A surface that mixes acidic side chains with exposed hydrophobic ones poses a double problem: a binder must cover the nonpolar patches without stranding carboxylates away from water or a polar partner. Such a site on endoribonuclease YbeY from an Alphaproteobacteria bacterium was the target of a 66-residue minibinder. All structures were computational predictions, and all effects were calculated from their interfaces rather than measured.

Target sequence: MRKKQNVYMSKKMLKFEIFVDVQDKRWEDNIAHLQALIESSKNALLEVVQNDVWFLNKPKNFSINLALSDDKTVHALNKEFRKIDKPTNVLSFANVDDEFFEAELEQEQDISLGDVIVAFETMASQAEELEVPFKDHFCHLCVHGMLHILGYDHMKDDERSEMEALEIAILKKLGIDNPYQE

Starting binder, the first parent sequence: MKRRSTFEEQLEEEFEELMEILKAIEKGKHDHRTSIKDFRQPKYALKLIKRFERRVKIFEKMRKRA

Predicted complex (target, then binder):
């Protein structure tokens, strides 16, 4: 009944959950307090962008699914859905791009925004190559994937600069250095 | 505690919702006077099915040889 204290005050607050599916034990072996780290990354992201994302001001229960997976799974998905037969570190499948999203948003209370799938081996290899802590690179990839779920893109140079600036600001709130500097 | 954060539980709920939509379409219960924003209308049914198919394929690849 923790909600009693929050119910009468929190109707203006954003309700946003990350549903985590850990599919490889190496994630938990390499990140202490994994769920807390994901929650902190979500909160930092929302603190920076929630007023800029047009649908987040609606009084809905928003969610993202985050699957902590492996190269084999992500590679197969990249090939199936992107037609790219190469490994990649993260895939995002955003529901906000669906034609019916606005109608769904108007009519439902629980809004699933999409799925983010992260590949352990590629992420670990990148963290080692970049010489950054594993957990810092993890936070970066999660933030990157979630921004895509919210509708941000980086296909054009001006879009890339804006998205990178958001990532830098979000990661700074997590105590993580700018991942785009040399 | 796998039940709330698993794709499987979500797919089961999504399947039940799709079955309700398909039953309504089969009975011809789409009222042309309803709001154009009703996303359960027949014009969106195929796109809802395609979202579900995508999520089933994602789940299948996660389960396979994991």
């Amino acid at each position: 009944m923790r909600k009693k204290q929050n119910v009468y005050m929190s109707k203006k607050m954003l309700k946003f959950e990350i549903f985590v599916d850990v599919q490889d034990k190496r994630w938990e072996d390499n990140i202490a307090h994994l769920q807390a780290l994901i929650e902190s990354s979500k909160n930092a992201l929302l603190e920076v962008v929630q007023n800029d994302v047009w649908f987040l001001n609606k009084p809905k229960n928003f969610s993202i699914n985050l699957a902590l997976s492996d190269d084999k799974t992500v590679h197969a998905l990249n090939k199936e859905f992107r037609k790219i037969d190469k490994p990649t570190n993260v895939l995002s499948f955003a529901n906000v791009d669906d034609e019916f999203f606005e109608a769904e948003l108007e009519q439902e209370q629980d809004i699933s925004l999409g799925d983010v799938i992260v590949a352990f081996e590629t992420m670990a290899s990148q963290a080692e190559e970049l010489e950054v802590p594993f957990k810092d690179h993890f936070c970066h990839l999660c933030v990157h994937g979630m921004l895509h779920i919210l509708g941000y893109d980086h296909m054009k140079d001006d879009e890339r600069s804006e998205m990178e600036a958001l990532e830098i600001a979000i990661l700074k709130k997590l105590g993580i250095d700018n991942p785009y500097q040399e | 505690m796998k039940r709330r954060s698993t794709f499987e539980e979500q797919l089961e709920e999504e399947f039940e919702e799709l079955m309700e939509i398909l039953k309504a379409i089969e009975k011809g219960k789409h009222d042309h006077r309803t709001s154009i924003k009703d996303f359960r209308q027949p014009k969106y049914a195929l796109k809802l099915i395609k979202r579900f198919e995508r999520r089933v394929k994602i789940f299948e690849k996660m389960r396979k040889r994991a």

Initially, the binder's second helix set basic residues against target Glu80, Asp98, Glu99, Glu104 and Asp115, while its Ile58 lay on target Leu77 and Phe93.

Following F7M, F39I, R51M and M62I, predicted binding was far weaker than for the parent sequence. The complex could not be modelled reliably. Methionine could not retain Arg51's salt bridges to target Asp98 and Glu104, one possible cause among these replacements.

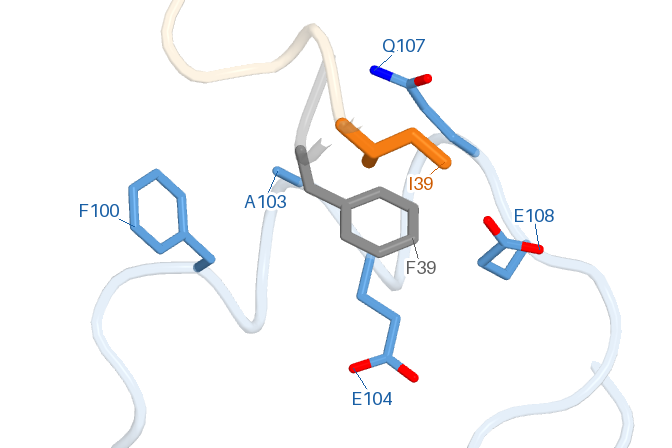
F39I is shown with target Phe100, Ala103 and Glu104, with the old side chain gray, the new one orange and target residues blue. These views use one predicted model apiece and draw its polar contacts as dashes; the discussion ignores those that don't recur across predictions.

The replacements F39D, R51S and K61N lowered predicted affinity. The binder shifted, and none of the new side chains held a steady contact. Losing Phe39's packing and the salt bridges to target Glu80, Asp98 and Glu104 probably contributed.

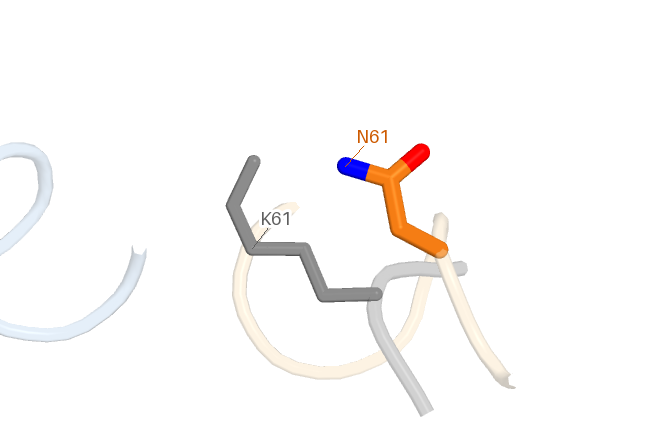
K61N is shown with the old binder superimposed on the new pose.

What R3Y, F39I, K57R and R65N produced was tighter predicted binding. Ile39 covered less of the target than phenylalanine had, Arg57 preserved the contacts with target Glu80 and Phe81, and position 3 remained unengaged. Binder Asn65, unlike the preceding arginine, hydrogen-bonded to target Asp70 and Thr73, a plausible source of the gain. This variant became the parent sequence.

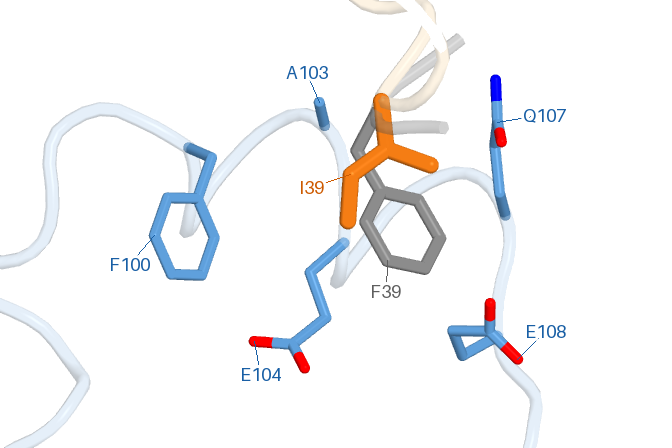
F39I is shown with target Phe100, Ala103, Glu104, Gln107 and Glu108.

The binder next received T6R, Q10A and R54F, and predicted binding declined steeply. No dependable pose emerged. The replacements removed the side chains that had hydrogen-bonded to target Asn65 and Asn95 and altered the one resting on target Phe19, any of which might have mattered.

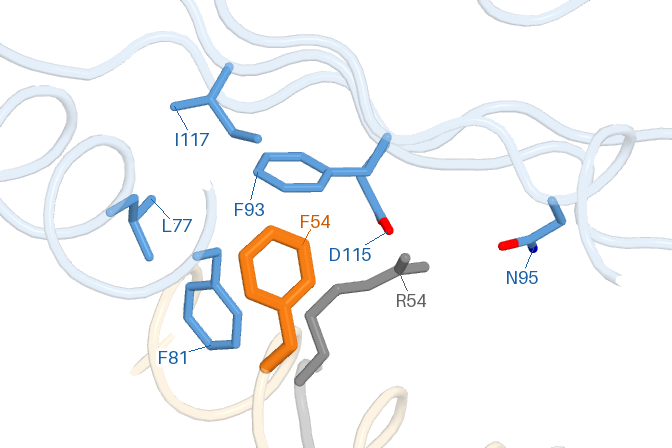
R54F is shown with target Phe81, Phe93 and Asn95.

After K37D and Y44R, the target was predicted to be bound far less well, and the binder's placement became uncertain. Aspartate may have been repelled by target Glu106, which Lys37 had touched, while arginine removed the ring that had lain against target Glu99 and Phe100.

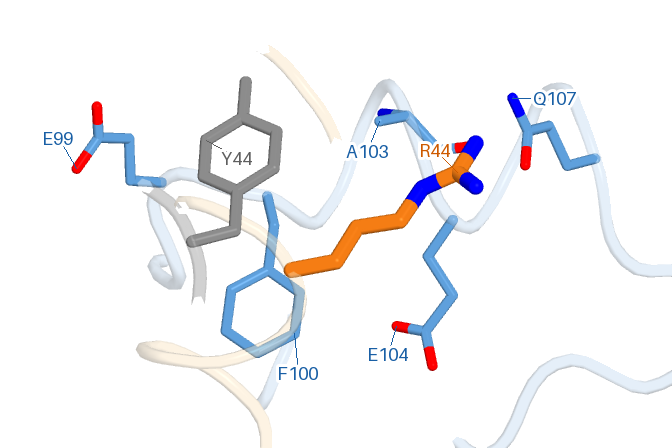
Y44R is overlaid on the earlier pose, near target Glu99 and Phe100.

Together, K37F and L48S reduced computed affinity. Phe37 maintained contact with target Glu106, but the small, polar Ser48 hardly reached target Phe100, suggesting a cost from losing leucine's hydrophobic packing.

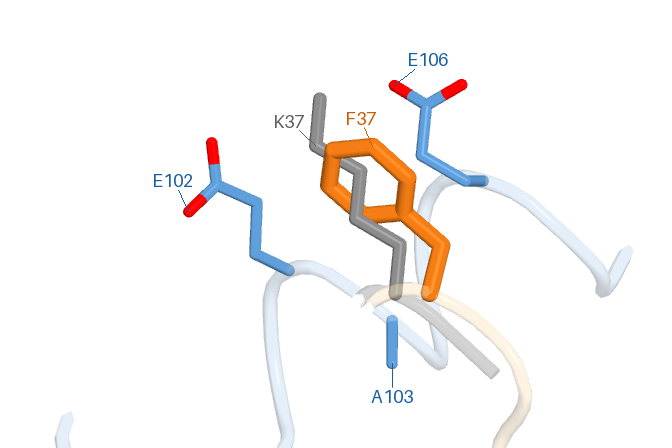
K37F is shown with target Glu102, Ala103 and Glu106.

What emerged from K47Y, R51K and A66Q was stronger predicted binding, in a shifted pose. Tyr47 traded lysine's salt bridge to target Glu99 for packing against target Asp98 and a hydrogen bond to Glu104, still contacting Phe100. Lys51 kept only the bridge to target Glu104, and Gln66 gained a hydrogen bond to target Gln23. The binder's N-terminus also engaged: Tyr3 paired backbone to backbone with target Val20, and Arg4 bridged to target Glu28. The benefit may have come from this whole rearrangement, and all three replacements were carried forward.

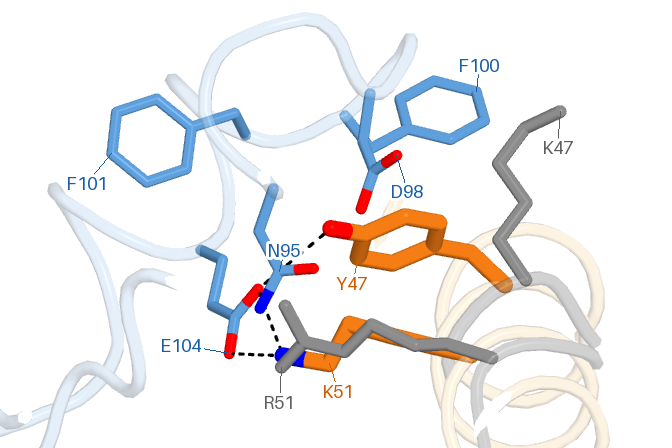
K47Y and R51K are shown near target Asp98, Phe100 and Glu104, with the old binder superimposed on the new pose.

The next variant introduced Y47H, I58V and Q66D, and the computed outcome was a large decline. His47 lacked tyrosine's hydrogen bond to target Glu104, Val58 touched target Leu77 in place of Phe93, and Asp66 let go of target Gln23. The binder also moved and lost its N-terminal contacts with target Val22 and Glu28, so the damage appeared widely distributed.

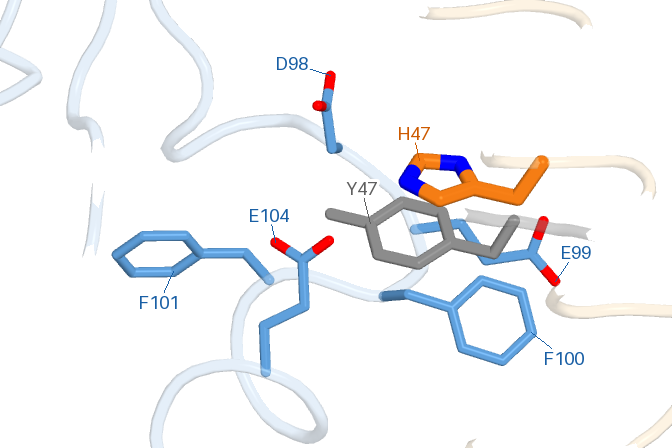
Y47H is shown with target Asp98, Phe100 and Glu104.

Following L48M and R54Y, modelled binding was much poorer. Position 48 still only grazed target Glu104. Tyr54 settled against target Phe81 and Phe93 but gave up arginine's hydrogen bond to target Asn95 and salt bridge to Asp98, and Tyr3 lost its backbone pairing. Aromatic packing apparently did not compensate.

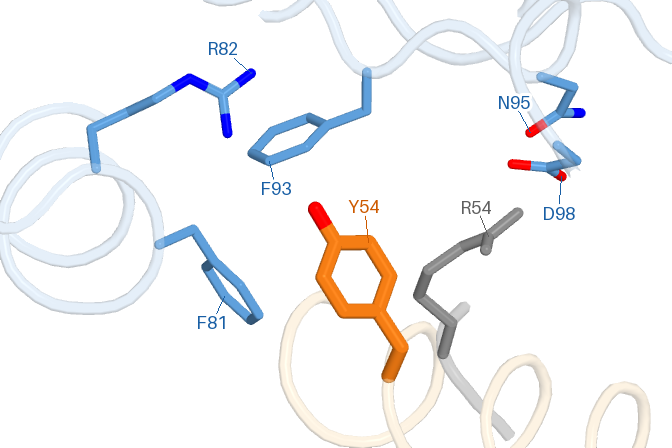
R54Y is shown with target Phe81, Phe93, Asn95 and Asp98.

The combination R4Y, I36F, L48M and K61A left predicted affinity about the same and was not retained. Salt bridges to target Glu28 and Glu80 disappeared, perhaps offset by Tyr4 lying against target Val20, Val22 and Gln35 and hydrogen-bonding to the Gln35 backbone. Phe36 remained peripheral, and Met48 leaned on target Glu104. Tolerance of L48M here made R54Y the likelier cause of the preceding decline.

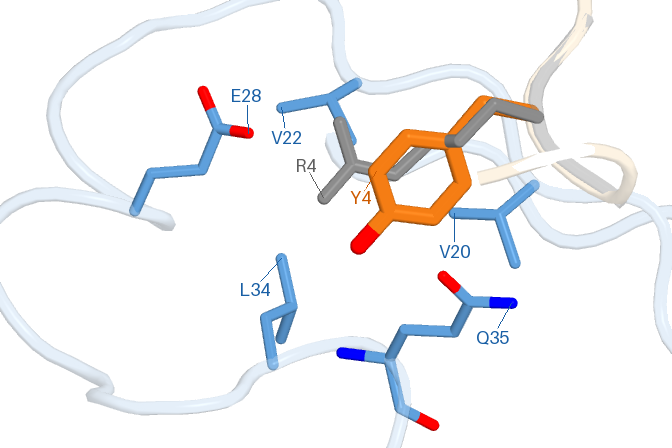
R4Y is shown with target Val20, Val22, Glu28 and Gln35.

What R54Y and R57W yielded was far weaker predicted binding, without a trustworthy model of the complex. The arginines had paired with target Asp98 and Glu80, and neutral rings presumably could not replace that charge complementarity.

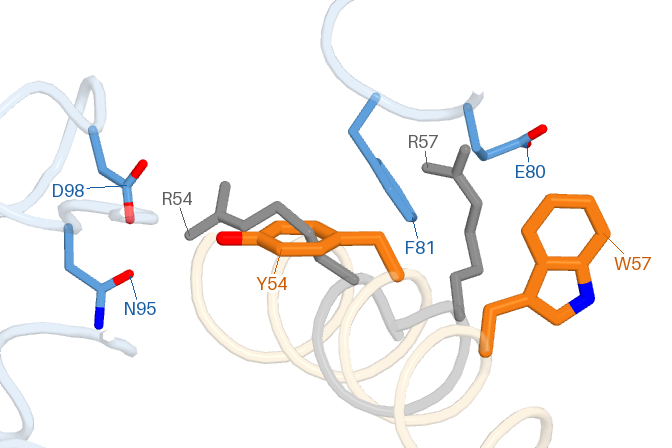
R54Y and R57W are overlaid on the earlier pose, near target Glu80, Phe81, Asn95 and Asp98.

The binder was then given R4P, S5Q, T6R and I36P, and expected binding fell sharply. Positions 6 and 36 had been marginal, but in the shifted pose positions 3 and 5 lost their backbone hydrogen bonds to target Val20, and position 4 its bridge to target Glu28. Proline restricts the backbone and lacks an amide hydrogen, so it may have disrupted this strand-like pairing.

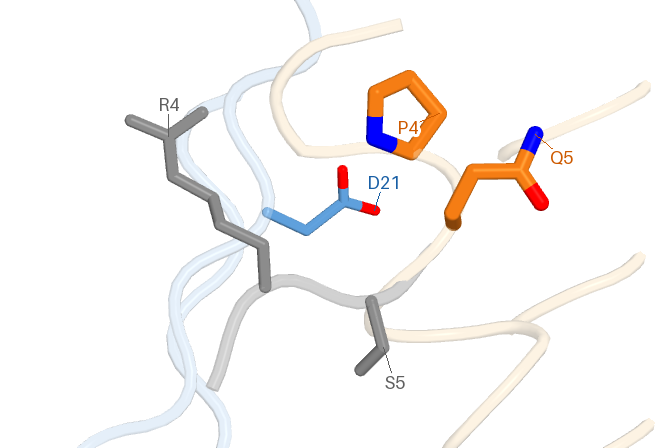
R4P and S5Q are shown near target Asp21, with the old binder superimposed on the new pose.

With K43Q and F59Y, the target was predicted to be bound better than by the parent sequence. Neither of these second-helix positions had made steady contact, and afterwards only Gln43 brushed target Phe100. The contacts did not explain the gain. Both replacements were kept.

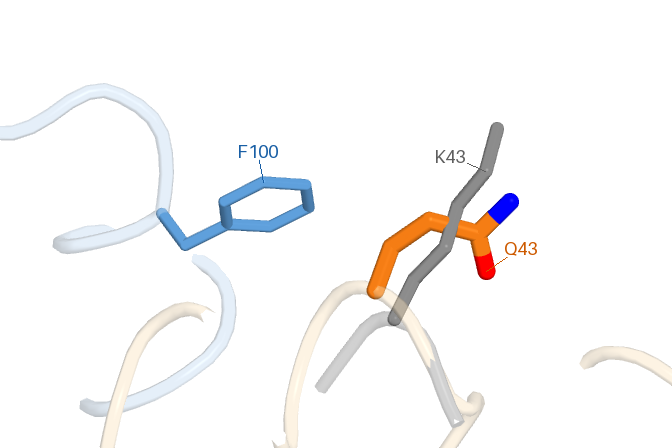
K43Q is shown with target Phe100.

The pair K61R and Q66N greatly lowered predicted affinity. The salt bridge to target Glu80 and hydrogen bond to target Gln23 survived, although packing on both diminished. The distant backbone pairing with target Val20 was lost, suggesting that even conservative replacements could disturb the other end of the interface.

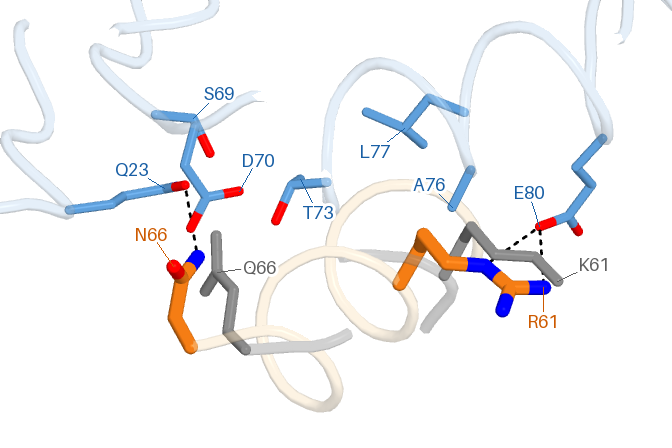
K61R and Q66N are shown with target Gln23, Ala76, Leu77 and Glu80.

What Q10A, R54K and N65V gave was weaker computed binding. Val65 added packing on target Thr73 and a backbone hydrogen bond to target Lys72, but Ala10 scarcely reached target Asn65. Lys54 lost the interactions with target Asn95 and Asp98, suggesting that charge alone could not substitute for arginine's reach and hydrogen-bonding geometry.

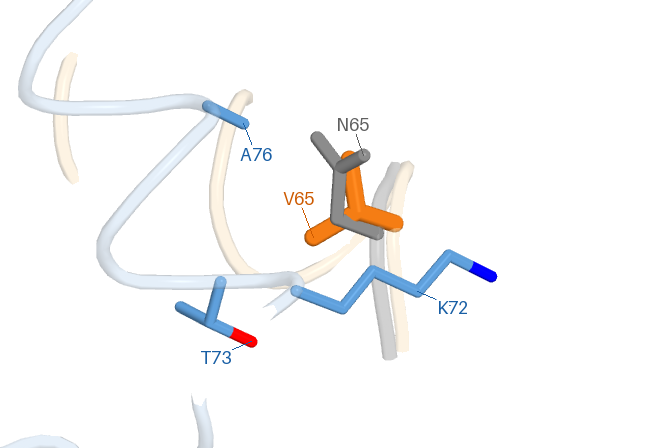
N65V is shown with target Lys72, Thr73 and Ala76.

Another variant carried Y44L and M62L, and the predicted result was a severe decline, with no reliable placement. Leucine could not reproduce Tyr44's hydrogen bond to target Glu108, and its branched shape may have fitted target Thr73, Leu77 and Ile117 less well than flexible Met62.

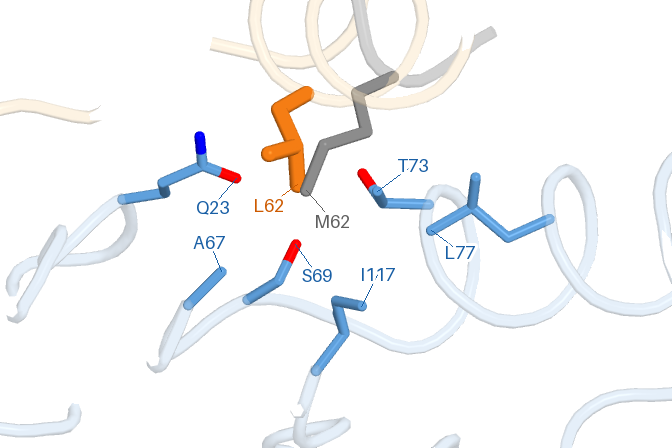
M62L is shown with target Thr73, Leu77 and Ile117.

Following K64E and N65V, predicted binding improved, and both replacements were retained. Position 64 made no steady contact before or after. Whereas asparagine had touched only target Lys72, Val65 also covered target Thr73 and Ala76 and formed a backbone hydrogen bond to Lys72. A small nonpolar side chain seemed to suit this helical surface, which implicated Q10A or R54K in the earlier decline involving N65V.

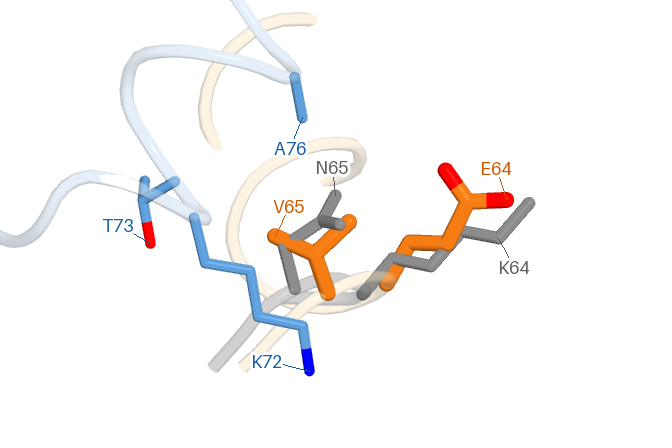
N65V and K64E are shown with target Lys72, Thr73 and Ala76.

This last variant was the best overall, with a confidently modelled interface and far better predicted binding than the start. It carried R3Y, F39I, K43Q, K47Y, R51K, K57R, F59Y, K64E, R65V and A66Q.

Final sequence: MKYRSTFEEQLEEEFEELMEILKAIEKGKHDHRTSIKDIRQPQYALYLIKKFERRVRIYEKMREVQ

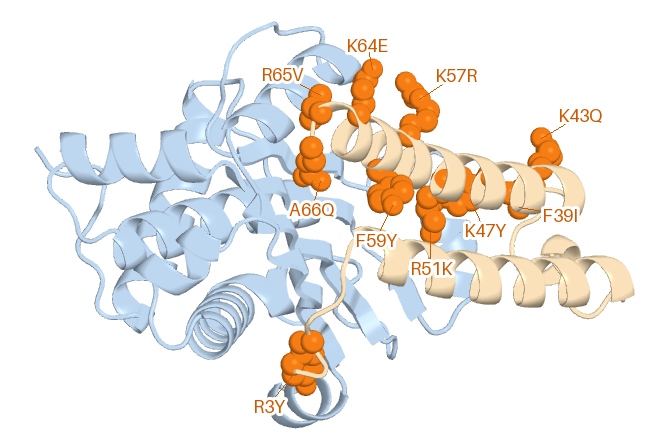
The final complex is shown with the target pale blue, the binder pale orange and side chains differing from the start as orange spheres.

Overall, the predictions favored a helix that matched the target's carboxylates with basic side chains: binder Lys51 with target Glu104, Arg54 with Asp98, Arg55 with Asp115, and Arg57 and Lys61 with Glu80. Beside these, they favored nonpolar Ile58, Met62 and Val65 over the target surface around Thr73, Leu77 and Phe93, and tyrosines at 44 and 47 that both packed and hydrogen-bonded to acidic residues. At the binder's ends, the preferred design had residues 3 to 5 paired with the backbone of target Val20, and Gln66 reaching target Gln23.

Because replacements came in groups, individual requirements remained inferences. The charges at binder positions 4 and 61 were dispensable in one combination, whereas every variant that replaced Arg54 or Tyr44 fared worse. The predictions favored keeping those two residues and avoiding proline in the N-terminal segment, aspartate facing the acidic surface, and any replacement that loosened the backbone pairing with the target.